# Pairing with the β-strands of a HicB-like antitoxin

A proline interrupts a run of hydrophobic residues in the first β-strand of the target, a bacterial HicB-like antitoxin domain protein. It has no backbone NH to donate in a hydrogen bond, and its ring presents a small nonpolar surface.

Target sequence: MLKSLLPIMIEKDEDGVYVVECPVFSGCYSQGKTMDEALKNIKEVITICLEEKENKKILKDYHPKELSFLTLSYA

Starting minibinder, 85 residues: SIISRVLITNNDLGEANKVFFRFIVLDEDELEALFEGDPNNSISADITVPAGEDVLIEAERDGDTLTMRVYDSNGNELDVPARVQ

In silico complex, binder last:
Amino acid sequence: MLKSLLPIMIEKDEDGVYVVECPVFSGCYSQGKTMDEALKNIKEVITICLEEKENKKILKDYHPKELSFLTLSYA
Amino acid sequence: SIISRVLITNNDLGEANKVFFRFIVLDEDELEALFEGDPNNSISADITVPAGEDVLIEAERDGDTLTMRVYDSNGNELDVPARVQ
């Protein structure tokens, strides 16, 4: 049984499409026309990613005490 | 304004899990604050994610104002004490 928190980054692009990513796993992203659709899709992608032994090991060791996200505003 | 959204999902069906969450929003001119330790323009909170649930965190910087909104998996806003620095 998985006992970990996973962060999912959520963006809305210029066309109004929700783009989502779990940065813990390489290539773990999806999208949807609504936020609910995008989040449902990324959870399925995470399930697929976790079929790989490398990603299972990453998740097993992933226990962040703190999550900090830095956004820089560039001109 | 700048809006950042992160969903935290807890796959542990038996226990709630906690994490300290921080958004930091800086302009190029404000980068030195990171080097000196405790930047202005950050907002943080202790986030509890109930067993088997999700929590959505939104942070927004509008000029000099930082706000944080936290929602449960049903879309209801939670009263989470946030700290601005």
């Amino acid at each position: 049984m998985l006992k970990s928190l996973l962060p999912i980054m959520i963006e809305k692009d210029e066309d109004g499409v929700y783009v989502v990513e779990c940065p813990v796993f390489s290539g773990c992203y999806s999208q949807g026309k609504t936020m609910d659709e995008a989040l449902k899709n990324i959870k399925e992608v995470i399930t697929i990613c976790l079929e790989e032994k490398e990603n299972k090991k990453i998740l097993k060791d992933y226990h962040p005490k703190e999550l900090s996200f830095l956004t820089l505003s560039y001109a | 304004s700048i809006i950042s959204r992160v969903l935290i999902t807890n796959n542990d069906l038996g226990e709630a899990n906690k994490v300290f969450f921080r958004f930091i929003v800086l302009d190029e001119d404000e980068l030195e604050a990171l080097f000196e330790g405790d930047p202005n323009n950050s907002i943080s909170a202790d986030i509890t994610v109930p067993a088997g649930e999700d929590v959505l965190i939104e942070a927004e910087r509008d000029g000099d104002t930082l706000t944080m909104r936290v929602y449960d998996s049903n879309g209801n806003e939670l009263d989470v004490p946030a700290r601005v620095q």

All structures and changes in binding described here are computed, not measured. Each design is compared with the baseline, the best design up to that point. Target residues are always identified as such, and all others belong to the binder.

## The first strand and its adjoining loop

I8M+N11L alters the binder's first strand and the loop after it. The starting design has no reliably modelled pose, so the old residues have no contacts to assign. Predicted binding is greatly improved, and this design becomes the baseline. M8 lies against target L5, P7 and L67, while L11 hydrogen-bonds through its backbone to target S4 and touches target S4 and L6. Leucine probably suits this nonpolar neighbourhood better than asparagine, although either mutation could contribute.

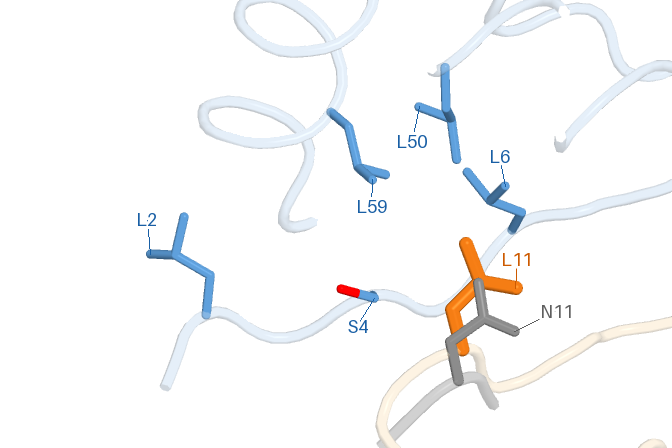
N11L near target S4, L6 and L59, with the old side chain gray, the new one orange and target residues blue. In every panel, a dashed line is a polar contact in that particular model; the description keeps to bonds found in a majority of the models.

L7M+L56M replaces two leucines. L7 pairs with the backbone of target I8 and packs against target I8 and L39, while L56, in the fourth strand, grazes target I10 and M35. The design is predicted to bind worse. M7 keeps the same partners and M56 rests on target I10. Nearby, R5 gains target M35 and V6 loses target M9, suggesting that the flexible methionines unsettle the surrounding packing.

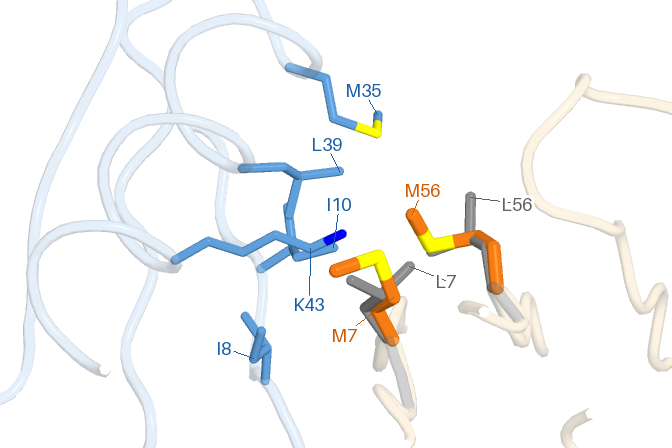
L7M+L56M with target I8, I10, M35 and L39.

## Polar contacts and the strand faces

E28D+D54N changes two acidic residues. E28, in the first helix, makes a backbone hydrogen bond to target S73 and leans on target Y74. D54, in the fourth strand, forms a salt bridge with target K43. The predicted effect is strongly negative, and the binder can no longer be placed with confidence. Neutralizing the lysine's partner is a plausible cause, though the shorter side chain at 28 may also matter.

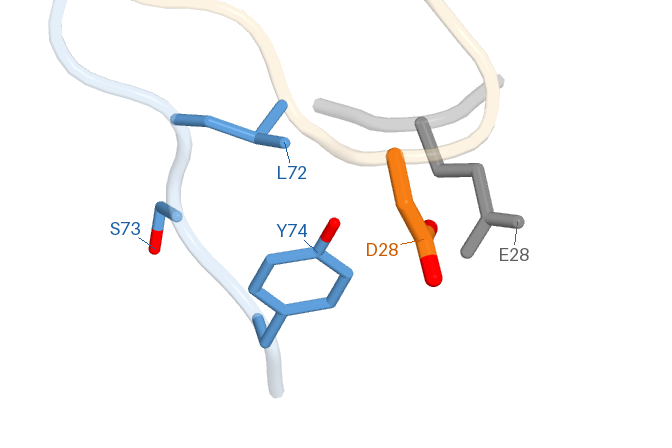
E28D beside target L72, S73 and Y74.

R22Q+F23R falls in the second strand. R22 pairs with the backbone of target L67 and F69 and contacts target S68, while F23 only brushes target F69 and T71. Predicted binding is sharply reduced. The pairing nevertheless survives, Q22 hydrogen-bonds to target S68, and R23 bonds to target T71 while lying against target F69. Placing a charge beside that aromatic ring may cost more in lost hydration than the new bonds repay.

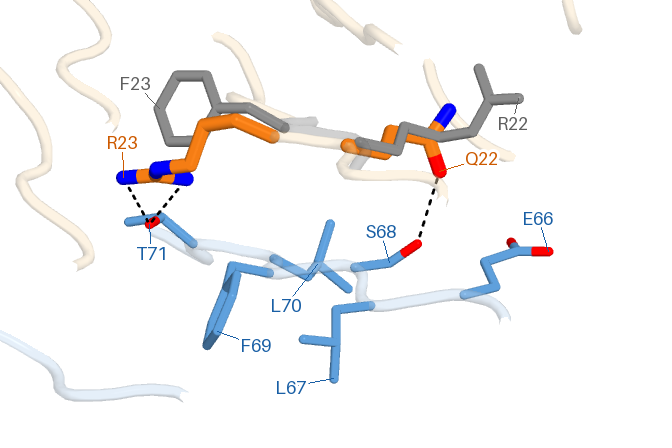
R22Q+F23R along target residues E66 to T71.

M8H+D54S replaces the methionine covering target L5, P7 and L67, together with the aspartate facing target K43. The pair is predicted to be highly deleterious and leaves no dependable pose. Histidine brings polarity to a hydrophobic patch, and serine cannot form a salt bridge, so either could be responsible.

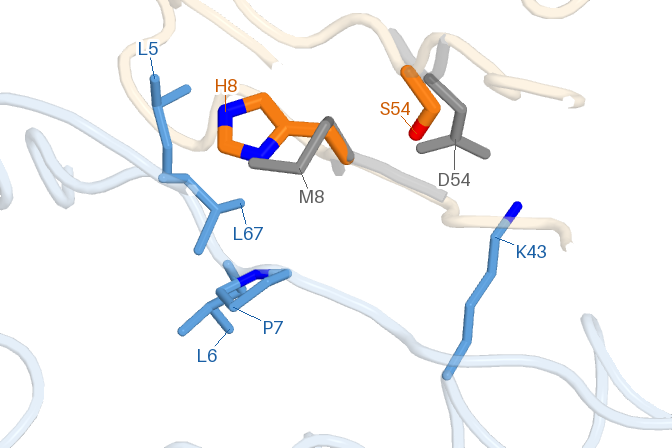
M8H+D54S with target L5, P7, K43 and L67.

M8I+N17G returns isoleucine to that same patch and removes a second-strand side chain that rests on target K3 and L5. Predicted binding is improved, and both mutations enter the baseline. I8 touches only target L5, G17 hardly reaches it, and N10 now packs against it. These mostly sparser contacts do not explain the gain, but methionine at 8 is evidently unnecessary for a confident pose.

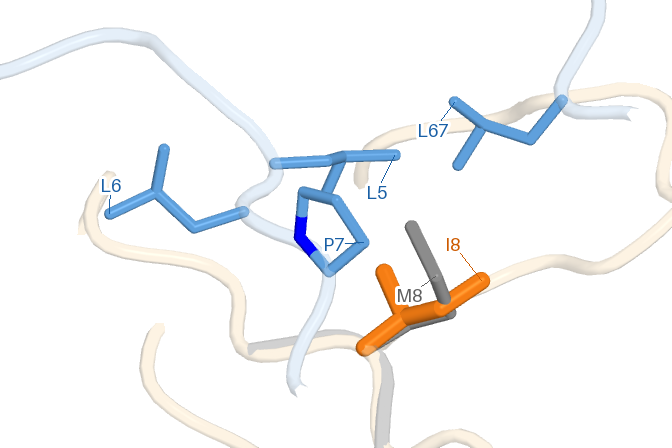
M8I near target L5, P7 and L67.

L13Y+L26G changes a loop residue with no consistent target contact and a second-strand leucine that packs against target L70 and pairs with the backbone of target T71 and S73. The result is predicted to be neutral, so the baseline stays. G26 retains the backbone bonds but loses target L70, and D27 picks up target S73. The side chain at 26 appears dispensable here.

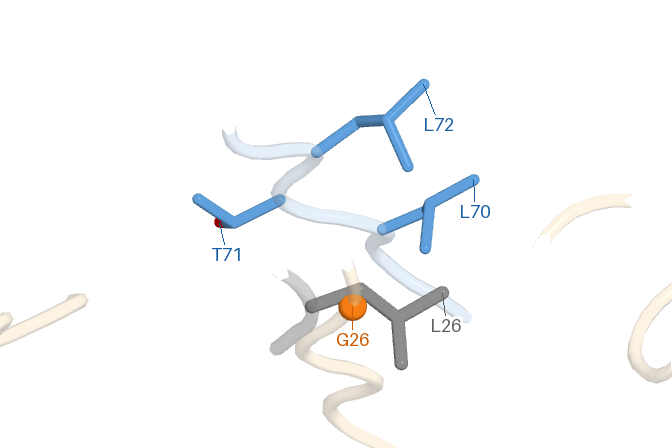
L26G beside target L70, T71 and L72.

L7E+L26K puts charges in place of the leucines lying on target I8 and L70, respectively. This design is predicted to bind much worse. Both positions keep their backbone bonds but lose that packing. E7 lies against target L39 instead, and T9 no longer packs against target L6. Since position 26 tolerates glycine, the likelier culprit is a carboxylate among nonpolar residues, though the lysine may add its own penalty.

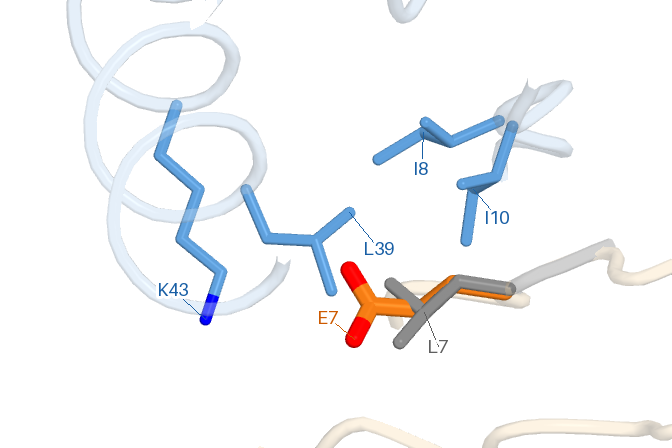
L7E among target I8, I10, L39 and K43.

## Along the two paired strands

F20T+F21V trims adjacent aromatic residues in the second strand. F20 pairs with the backbone of target K65 and L67 and contacts target E66, while F21 meets target F69. The predicted effect is positive, and both mutations are carried forward. T20 and V21 keep these contacts, I8 now reaches target P7, and F23 settles against target F69. Threonine and valine are β-branched and favor extended backbones, which may help the strands fit together. Threonine may also be a better neighbour for the target glutamate.

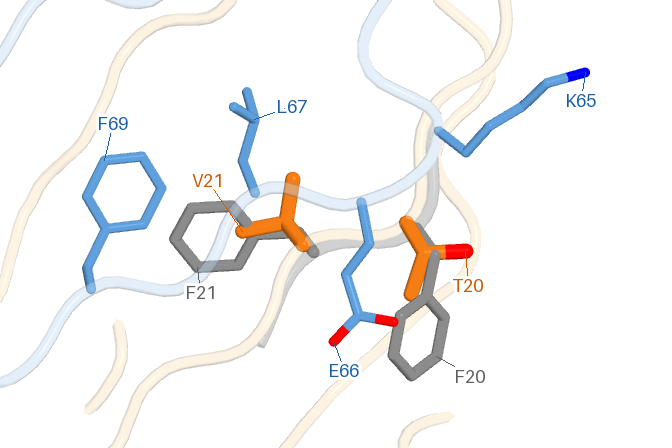
F20T+F21V opposite target K65, E66, L67 and F69.

G17P+I24V alters a glycine that skims target L5 and an isoleucine that pairs with the backbone of target F69 and T71 while covering target L70. Predicted binding is greatly reduced. P17 packs against target L5 and V24 keeps the old partners, so the contacts offer no explanation. Proline may strain the backbone, or valine may cover the target leucine less fully.

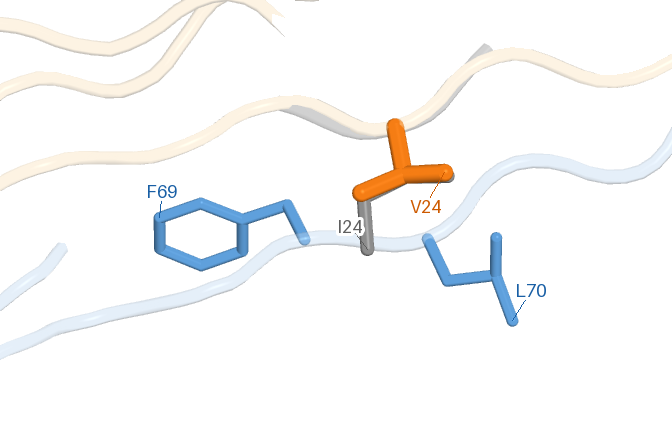
I24V beside target F69 and L70.

V6I+I8Q acts on one face of the first strand, where V6 sits among target P7, M9 and F69, and I8 spans target L5 and P7. The combination is predicted to be strongly deleterious. I6 retains its neighbours, whereas Q8 touches only target P7. An amide probably suits this hydrophobic surface poorly, and the added bulk at 6 could crowd it.

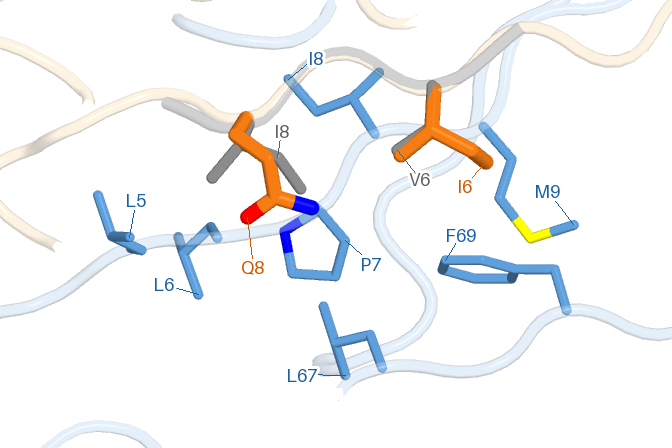
V6I+I8Q with target L5, P7, M9 and F69.

I8L+L11E again changes the isoleucine on target L5 and P7, along with the loop leucine, which bonds to the backbone of target S4 and now packs against target L6 and L59. The predicted effect is negative. L8 keeps only target P7, and E11 has just a glancing contact with target S4. Losing both the loop's backbone bond and its nonpolar packing is a likely reason, though the two mutations are not separated.

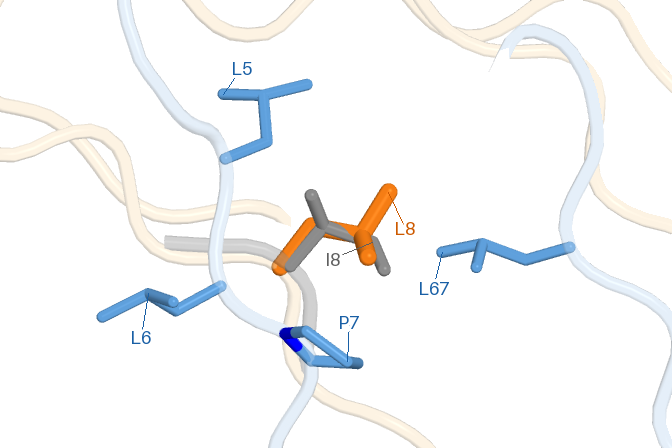
I8L near target L5, P7 and L67.

V19G+I24V removes a side chain nestled among target L5, E66 and L67 and again shortens the isoleucine on target L70. The design is predicted to bind far worse. G19 merely grazes target L2, while V24 preserves its contacts. Glycine probably leaves a gap and loosens the strand. However, I24V is never tested alone and is present in both this loss and the one with G17P, so it remains suspect.

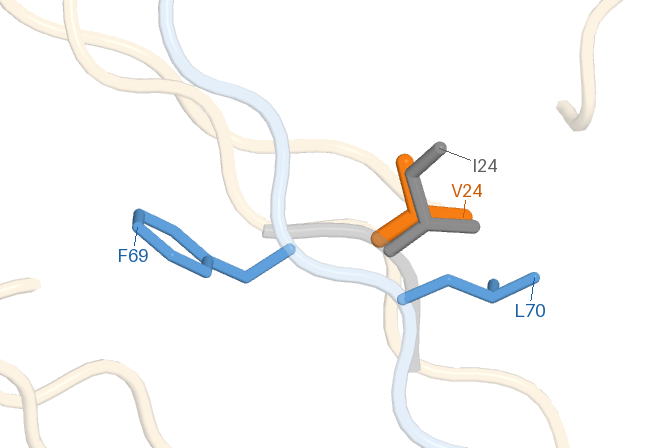
I24V with target F69 and L70.

## Around the target's charged side chains

T9I+N10I makes the end of the first strand more hydrophobic. T9 both pairs with and packs against target L6, and N10 lies on target L5. Predicted binding is markedly reduced. The isoleucine at 9 keeps the backbone bond but packs against target K43, and the one at 10 stays on target L5. Elsewhere, I2 gains target T71, while V6 loses target M9 and I8 loses target P7. The extra bulk may shift the strand out of its preferred fit.

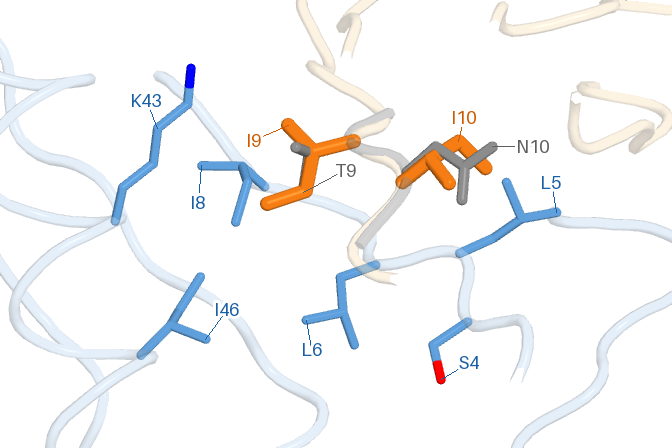
T9I+N10I near target L5, L6 and K43.

R22H+V49I changes a third-strand valine touching target L5 and the arginine on target S68, which in this baseline also forms a salt bridge with target E66. Predicted binding is essentially unchanged, and neither mutation is kept. H22 preserves the strand pairing and hydrogen-bonds to target E66, perhaps standing in for the salt bridge. I49 remains on target L5. I8 loses target L5 and P7, a caution against reading too much into any single contact.

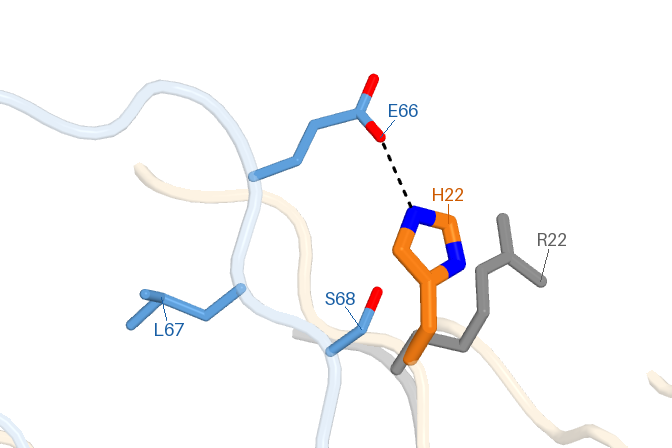
R22H opposite target E66, L67 and S68.

T9L+D54W replaces the threonine on target L6 and the aspartate paired with target K43. It is predicted to be deleterious. L9 keeps its backbone bond but leans on target K43, and W54 meets target L39 with no salt bridge. L7 gains target I10, but R5 loses its backbone bond and packing there, and V6 loses target M9. The added nonpolar contact apparently fails to offset the missing charge and disturbed pairing.

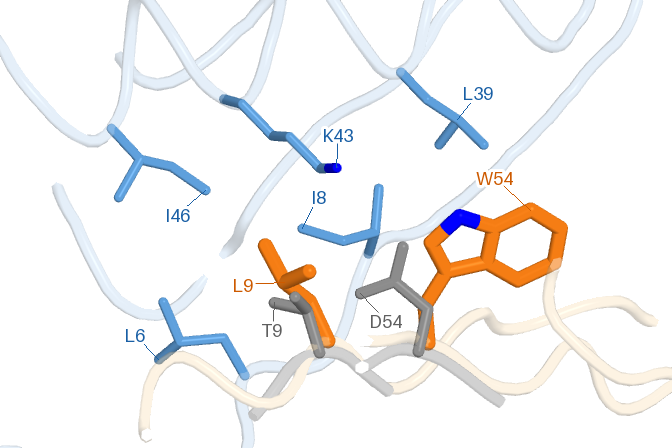
T9L+D54W with target L6, L39 and K43.

## The interface as a whole

The best design is the baseline established by F20T+F21V. It differs from the start by N11L+N17G+F20T+F21V, has a confidently modelled interface and is predicted to bind far better.

Final sequence: SIISRVLITNLDLGEAGKVTVRFIVLDEDELEALFEGDPNNSISADITVPAGEDVLIEAERDGDTLTMRVYDSNGNELDVPARVQ

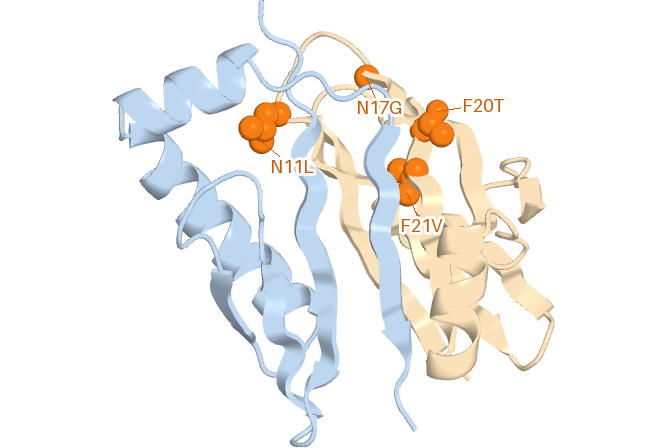
The final complex, with the target pale blue, the binder pale orange and the side chains changed by N11L+N17G+F20T+F21V as orange spheres.

The predictions favor a binder that pairs backbone to backbone with two target segments. Binder positions 5, 7, 9 and 11 follow target I10 back to S4, while 20, 22, 24, 26 and 28 follow target K65 to S73. Over this framework they favor moderately sized hydrophobic side chains: V6, I8 and V19 around target L5, P7, L67 and F69, with L7 on target I8 and L39, L11 on target L6 and L59, and I24 on target L70. Compact β-branched residues at 20 and 21 are preferred to a pair of phenylalanines. Threonine at 9, phenylalanine at 23 and an aspartate at 54 facing target K43 appear worth keeping, whereas 13, 22, 26 and 49 allow some variation.

The predictions disfavor charged or polar replacements at 7, 8, 11 and 23, glycine at 19, larger hydrophobic residues at 9, and loss of the charge at 54. Because every design changes two residues together, each of these single-position preferences remains an inference.